Designing a minibinder against the toxin RelE

The target is the bacterial addiction module toxin RelE.

Target sequence: MSYKVITLSYFDKQAKRLVKKYPSLKQELISLIESLQNNPTQGVGIGNNCFKIRIAIASKGKGKRGGARIISHVHIDKEKVYLLSMYDKAEQENISDLQIKALLNLIH

Starting binder: QIVIIDSIEFLLYLAIDDSEEFKEIKRIFEEASEKEDEAEAIRKFIKKLKKLENPKKNQKFLKIIIRLLERRLERISQ

Backbone model:
């Protein structure tokens, strides 16, 4: 079973900025997107069929604690995974339920 | 306003630094996405990506994108 991975333009803008700042994230993103097709529920569940995925930022030198976070949404019936947001943990501690709901409303 | 984008288009966006080259690849991808025969559209897109000679920097990423497209093509034929 294989899922189609889709990104929101909000996610794309965040990802492009972070990849420019931390080039190692490019390979991490490519690998994650490839793996999500066959393993869509990666990370820790945070409600609303959303998951928080941790991505290391090797160029920071601080390991996983200073890494990035990706918020995903899995739509099982349509076999789709949406990448909603990506942020640097050092710049943003968490994402609120209100923000997740706002992003989900943009899907439909 | 937020637009929903296929991850393959996003990966091309990350892989291509030249904005003119990205615009052409994006246009080709959009044309392929509009066709009702998805398999034929994907085959044509793969053919065009393989013609896109790129020195040393983007070849690895283009191979990964082509592999993702080939996997999508296999799913359609199942």
């Amino acid at each position: 079973m294989s899922y189609k991975v889709i990104t929101l333009s909000y996610f794309d803008k965040q990802a492009k900025r972070l990849v420019k700042k931390y080039p190692s994230l490019k390979q991490e993103l490519i690998s994650l997107i490839e793996s999500l097709q066959n393993n869509p529920t990666q990370g820790v569940g945070i409600g609303n069929n959303c998951f928080k995925i941790r991505i290391a930022i090797a160029s920071k030198g601080k390991g996983k604690r200073g890494g990035a976070r990706i918020i995903s949404h899995v739509h099982i019936d349509k076999e789709k995974v949406y990448l909603l947001s990506m942020y640097d943990k050092a710049e943003q501690e968490n994402i609120s339920d209100l923000q997740i709901k706002a992003l989900l409303n943009l899907i439909h | 306003q937020i637009v929903i984008i296929d991850s393959i288009e996003f990966l091309l966006y990350l892989a291509i630094d030249d904005s003119e080259e990205f615009k052409e690849i994006k246009r080709i991808f959009e044309e392929a996405s509009e066709k009702e025969d998805e398999a034929e559209a994907i085959r044509k897109f793969i053919k065009k990506l393989k013609k896109l000679e790129n020195p040393k920097k983007n070849q690895k990423f283009l191979k990964i994108i082509i592999r993702l497209l080939e996997r999508r093509l296999e799913r359609i034929s199942q």

Every structure here is computed, so read each effect on binding as a prediction rather than a measurement.

Problem: Binder loop residue Ile2 rests against target Leu8, Ser9, Tyr10 and Leu106. Evaluate the effect of Ile2 to Asn on predicted affinity.

Solution: There is no discernible effect, and the starting design stays. Asn2 finds no steady partner, and binder Val3 loses a hydrogen bond to target Ser9, which binder Ile5 now touches. These contacts do not explain the tie.

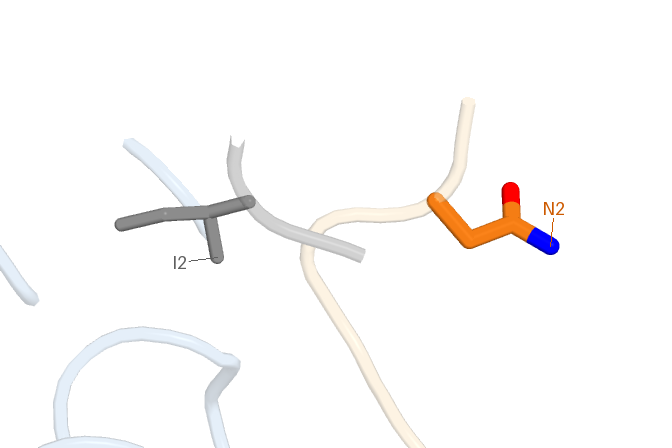
Ile2 to Asn, with the old side chain gray and the new one orange; target residues, blue in close-ups, are too distant to appear. Here and below, any dashes link polar atoms that lie close in one sampled model; the text goes by what most predictions agree on, which may be fewer bonds.

Problem: Binder Ile8, in the first helix, and Asp37, in a loop, make no steady target contact. Do Ile8 to Phe and Asp37 to Ile render the binder less effective?

Solution: Yes, it is predicted to be less effective, with no reliable binding position. Contacts offer no explanation, though either swap might disturb the binder's own fold.

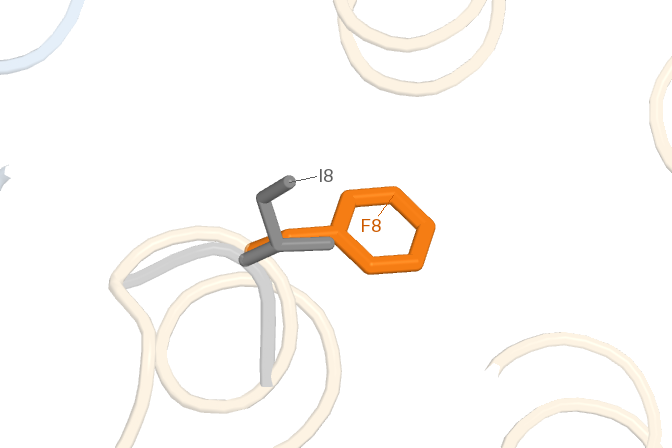
Ile8 to Phe, with no target residue near enough to draw.

Problem: Binder Leu14, in the first helix, touches target Lys16 and Val19. Binder Arg75, in the fourth, hydrogen-bonds to the backbone of target Ser2 and forms a salt bridge with target Glu79. If we introduce Leu14 to Lys and Arg75 to Phe, should we expect improvement?

Solution: No, expect a decline, and an uncertain placement. Lysine brings positive charge near target Lys16, and phenylalanine cannot form a salt bridge. Either could be responsible.

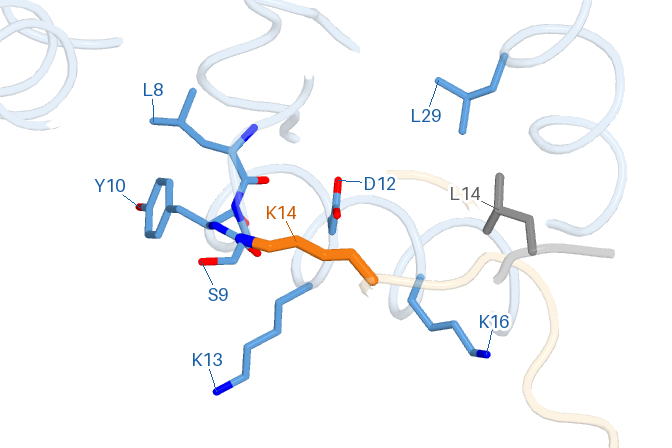
Leu14 to Lys on the earlier design's pose, with target residues including Asp12, Lys16 and Leu29.

Problem: Evaluate the predicted effect of Leu14 to Met alone, at the same binder position beside target Lys16 and Val19.

Solution: Predicted affinity decreases, and the complex is again poorly defined. Methionine is also hydrophobic, so leucine's compact, branched shape probably matters.

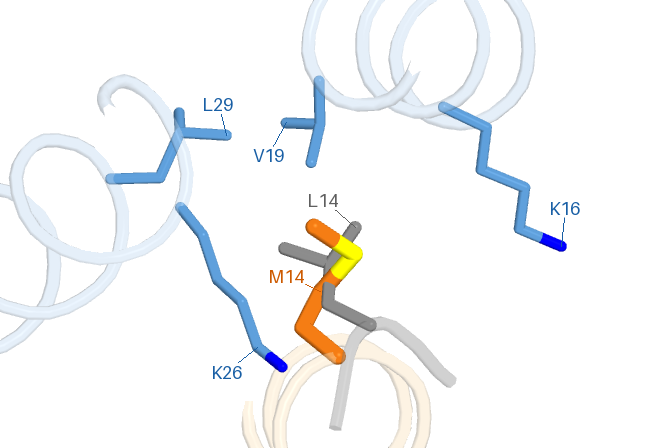
Leu14 to Met, with target Lys16, Val19, Lys26 and Leu29.

Problem: Binder Ile4, on the strand, touches target Ile6 and Ile107, while binder Ser77, in the fourth helix, has no steady partner. Do Ile4 to Met and Ser77 to Glu render the binder less effective?

Solution: No, it is predicted to be more effective, and this mutant becomes the best design so far. Met4 keeps the old contacts and adds target Leu8 and Tyr82, although binder Ile2 leaves target Ser9 and binder Ile5 loses a hydrogen bond to target Thr7. Methionine's reach may suit this hydrophobic patch, but Glu77, despite making no steady contact, could also contribute.

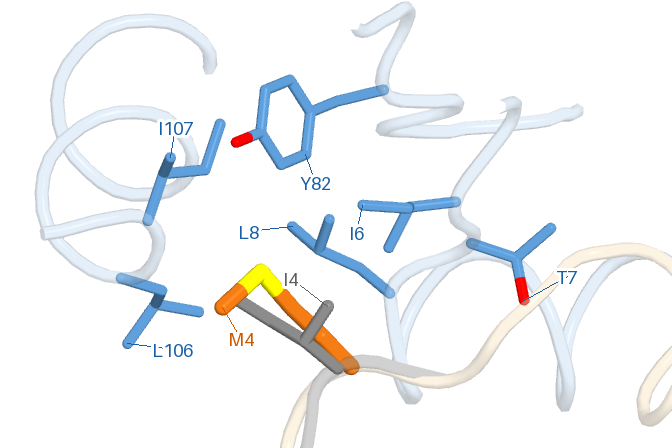
Ile4 to Met, with target residues including Ile6, Leu8, Tyr82 and Ile107.

Problem: Binder Asp6, on the strand, forms a salt bridge with target Lys4. If we introduce Asp6 to Asn, should we expect improvement?

Solution: No, expect a decline; the binder has no dependable placement. Asparagine is similar in size but neutral, which suggests that the negative charge matters.

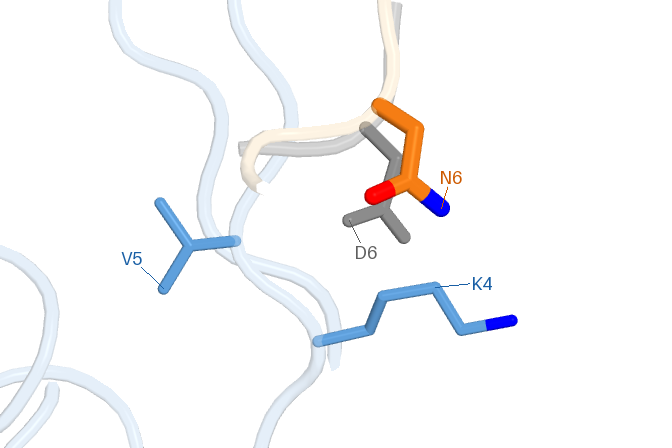
Asp6 to Asn, with target Lys4 and Val5.

Problem: Binder Met4 touches target Ile6, Leu8, Tyr82 and Ile107, and binder Ile5 pairs its backbone with target Thr7. Evaluate the predicted effect of Met4 to Pro with Ile5 to Leu.

Solution: Predicted affinity decreases, with no clear docking position. Proline lacks a backbone NH, and leucine favors strands less than isoleucine does, so either may unsettle the pairing.

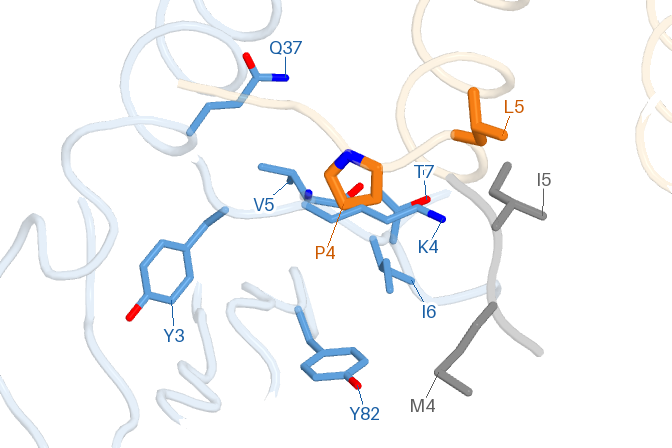
Met4 to Pro and Ile5 to Leu on the earlier design's pose, with target residues including Val5, Ile6, Thr7 and Tyr82.

Problem: Binder Phe10, in the first helix, lies against target Thr7, Phe11, Asp12, Ala15, Leu29 and Ile33. Does Phe10 to Leu render the binder less effective?

Solution: No, it is predicted to be far more effective, and becomes the best design so far. Leu10 touches target Phe11, Asp12 and Lys16. Binder Leu14 gains target Ile30 and a backbone hydrogen bond with target Lys26, and binder Ile5 reaches target Ser9, while binder Met4 leaves target Leu8. The smaller side chain probably lets the helix settle more snugly.

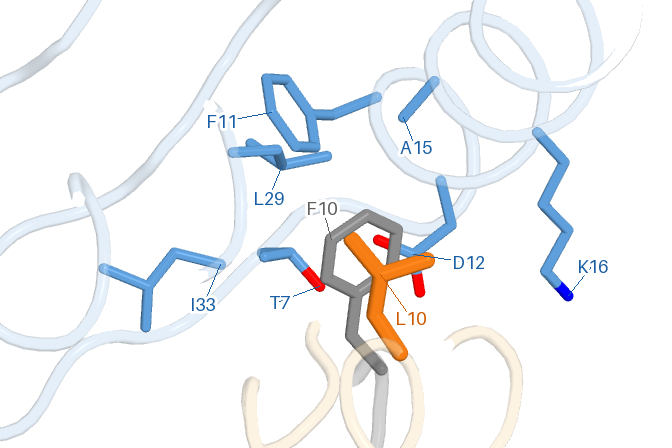
Phe10 to Leu, with target residues including Phe11, Asp12, Lys16 and Leu29.

Problem: In the binder's first helix, Leu11 touches target Ile30 and Ile33, and Tyr13 touches target Lys16. If we introduce Leu11 to Val and Tyr13 to Trp, should we expect improvement?

Solution: No, expect a large decline. Val11 keeps the same partners and Trp13 adds target Lys20. Binder Lys60 now lies against target Gln27, and binder Arg75 replaces Arg72 against target Lys4, which loses its salt bridge with binder Asp6. Valine, shorter and less suited to helices, may shift the fit, but neither swap is tested alone.

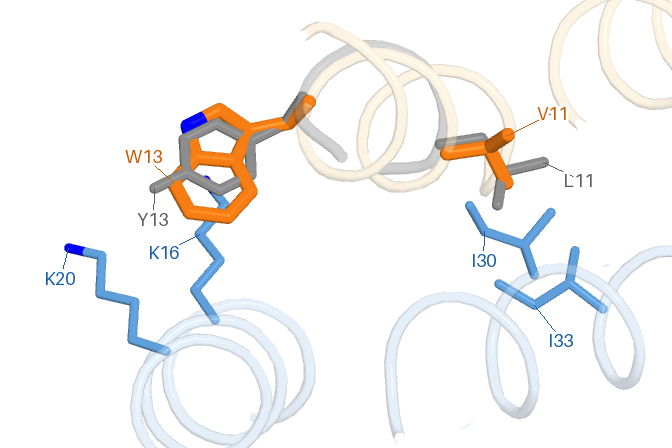
Leu11 to Val and Tyr13 to Trp, with target Lys16, Lys20, Ile30 and Ile33.

Problem: Binder Arg72, in the fourth helix, lies against target Lys4, another positive residue. Evaluate the predicted effect of Arg72 to Leu.

Solution: Predicted affinity decreases sharply, and no trustworthy complex emerges. Removing a like charge should help, so the contacts do not explain this; arginine may support the binder's own structure.

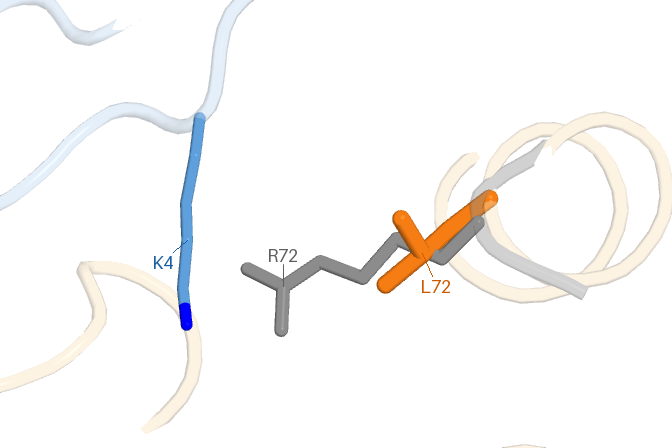
Arg72 to Leu, with target Lys4.

Problem: Binder Ile2 now touches target Leu8, Tyr10 and Leu106. Does Ile2 to Met render the binder less effective?

Solution: Yes, it is predicted to be far less effective. Met2 keeps all those partners and adds target Ser9, so the contacts leave the drop unexplained.

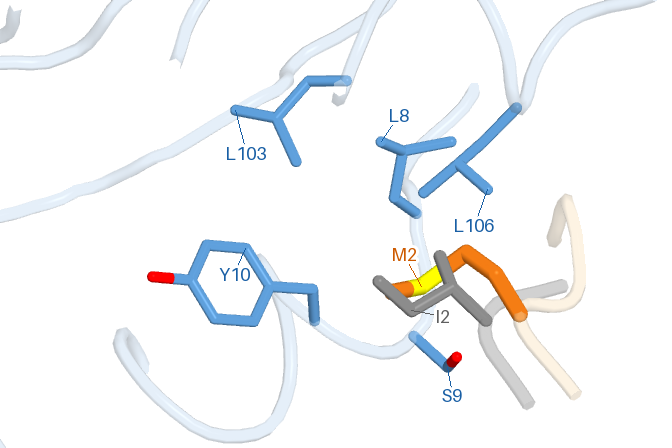
Ile2 to Met, with target Leu8, Ser9, Tyr10, Leu103 and Leu106.

Problem: Binder Ser7, where the first helix begins, touches target Val5 and Ile33 and hydrogen-bonds to the Val5 backbone. If we introduce Ser7 to Phe, should we expect improvement?

Solution: No, expect a steep decline, with the binder's position left uncertain. Phenylalanine has no hydroxyl to offer and probably crowds this junction.

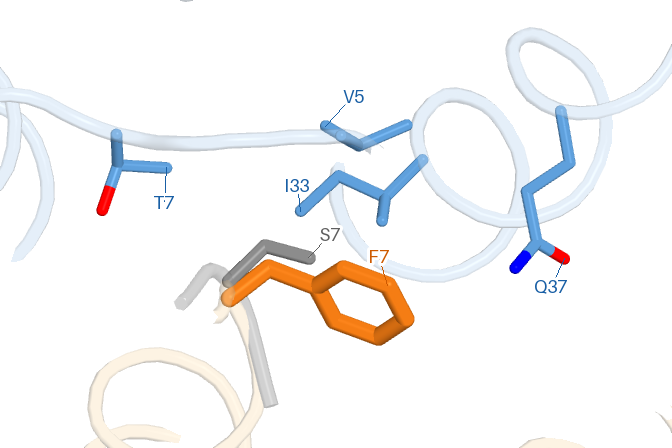
Ser7 to Phe, with target Val5, Thr7, Ile33 and Gln37.

Problem: Evaluate the predicted effect of Ile2 to Pro, in the binder loop beside target Leu8, Tyr10 and Leu106.

Solution: Predicted affinity decreases. Pro2 only grazes target Ser9, and binder Val3 gains target Leu106 but loses a hydrogen bond to Ser9. Asparagine caused similar losses harmlessly in the starting design, so these may not be the cause.

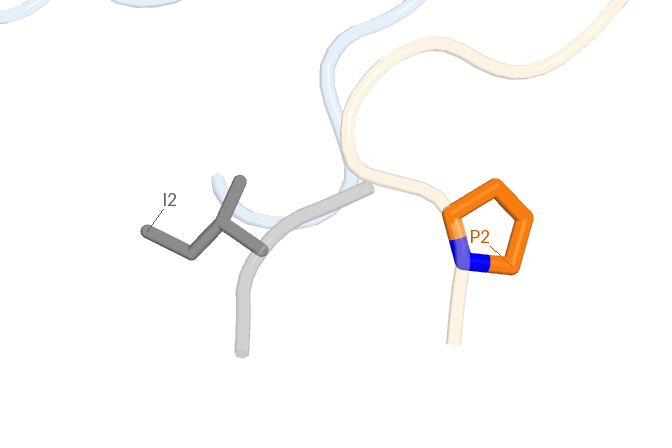
Ile2 to Pro, with the old binder laid onto the new pose and no target residue within drawing range.

Problem: Binder Leu68, in the fourth helix, rests on target Glu34 and Gln37. Does Leu68 to Asn render the binder less effective?

Solution: Yes, it is predicted to be much less effective, with no convincing arrangement on the target. Leucine probably covers the nonpolar stems of these polar residues, and also suits a helix better than asparagine does.

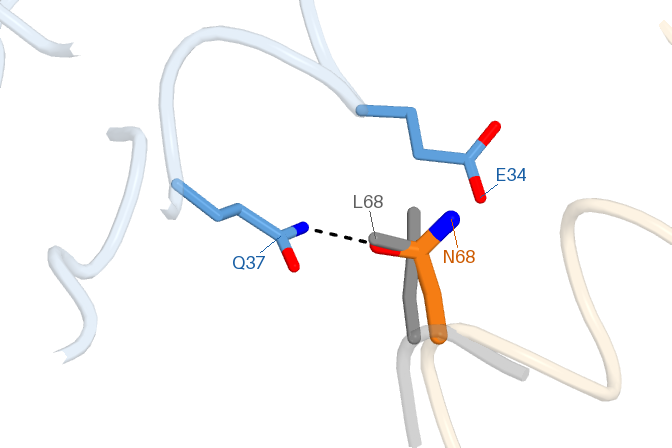
Leu68 to Asn, with target Glu34 and Gln37.

Problem: Binder Ile2 touches target Leu8, Tyr10 and Leu106, and binder Lys60, in the fourth helix, hydrogen-bonds to target Gln27. If we introduce Ile2 to Val and Lys60 to Glu, should we expect improvement?

Solution: No, expect a large decline. Val2 no longer reaches target Tyr10, Glu60 has no steady partner, and binder Leu14 leaves target Ile30. The shorter side chain, the reversed charge or both could be to blame.

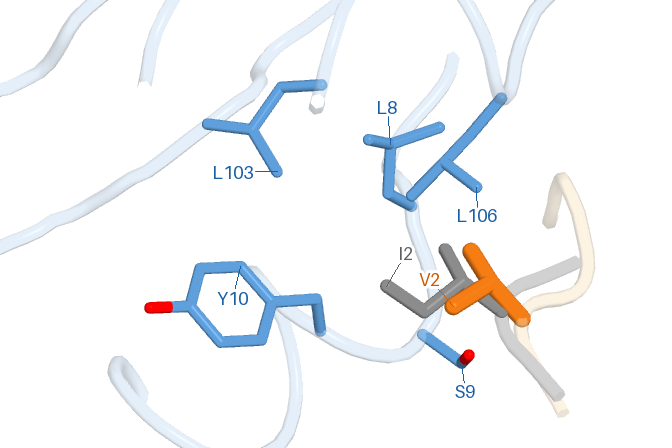
Ile2 to Val, with target Leu8, Ser9, Tyr10, Leu103 and Leu106.

Problem: Binder Tyr13 touches target Lys16, and binder Phe61, in the fourth helix, touches target Lys26, Gln27 and Ile30. Evaluate the predicted effect of Tyr13 to Trp with Phe61 to Gln.

Solution: Predicted affinity increases, and both swaps are kept. Trp13 spans target Lys16, Val19 and Lys20, Gln61 retains only target Ile30, and binder Lys60 loses its bond to target Gln27. The broad tryptophan ring may suit the lysines' long side chains, though either swap could account for the gain. Its presence here also casts suspicion on Val11 in the earlier pairing.

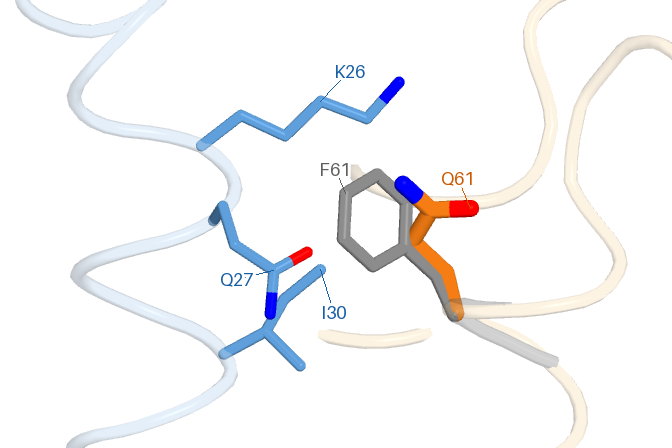
Phe61 to Gln, with target Lys26, Gln27 and Ile30.

This mutant is the best overall, with a confidently modeled interface and far better predicted binding than the start. It carries Ile4 to Met, Phe10 to Leu, Tyr13 to Trp, Phe61 to Gln and Ser77 to Glu.

Final binder: QIVMIDSIELLLWLAIDDSEEFKEIKRIFEEASEKEDEAEAIRKFIKKLKKLENPKKNQKQLKIIIRLLERRLERIEQ

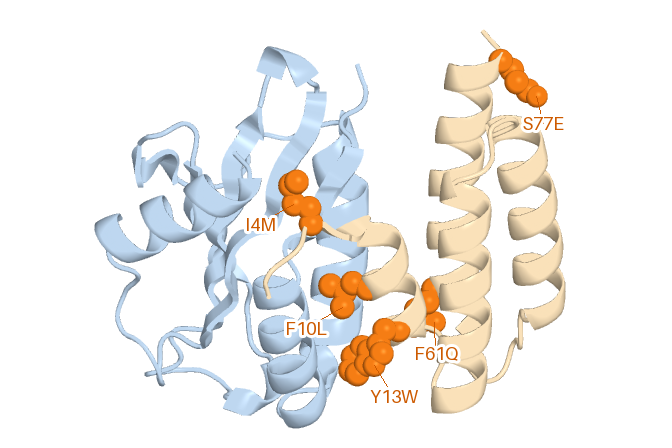
The final complex, with the target pale blue, the binder pale orange and the changed side chains as orange spheres.

The predictions favor a binder whose Val3, Ile5 and Ser7 pair their backbones with target Ser9, Thr7 and Val5. Alongside, they favor isoleucine at binder position 2, a small hydrogen-bonding serine at 7, and a negative Asp6 facing target Lys4. Methionine at 4 fits beside target Ile6, Tyr82 and Ile107, though its benefit is not isolated.

In the binder's first helix, they favor leucine over phenylalanine at 10, leucines at 11 and 14 against the target surface around Ile30, and possibly tryptophan at 13 across target Lys16 and Lys20. In the fourth helix, they favor keeping Leu68 and Arg72, while binder Arg67 and Arg75 form salt bridges with target Glu34 and Glu79.

They argue against proline at binder position 2 and probably 4, bulk at 7, a neutral residue at 6 and a short polar one at 68. Even hydrophobic replacements need care: methionine at 2 or 14 lowers predicted affinity.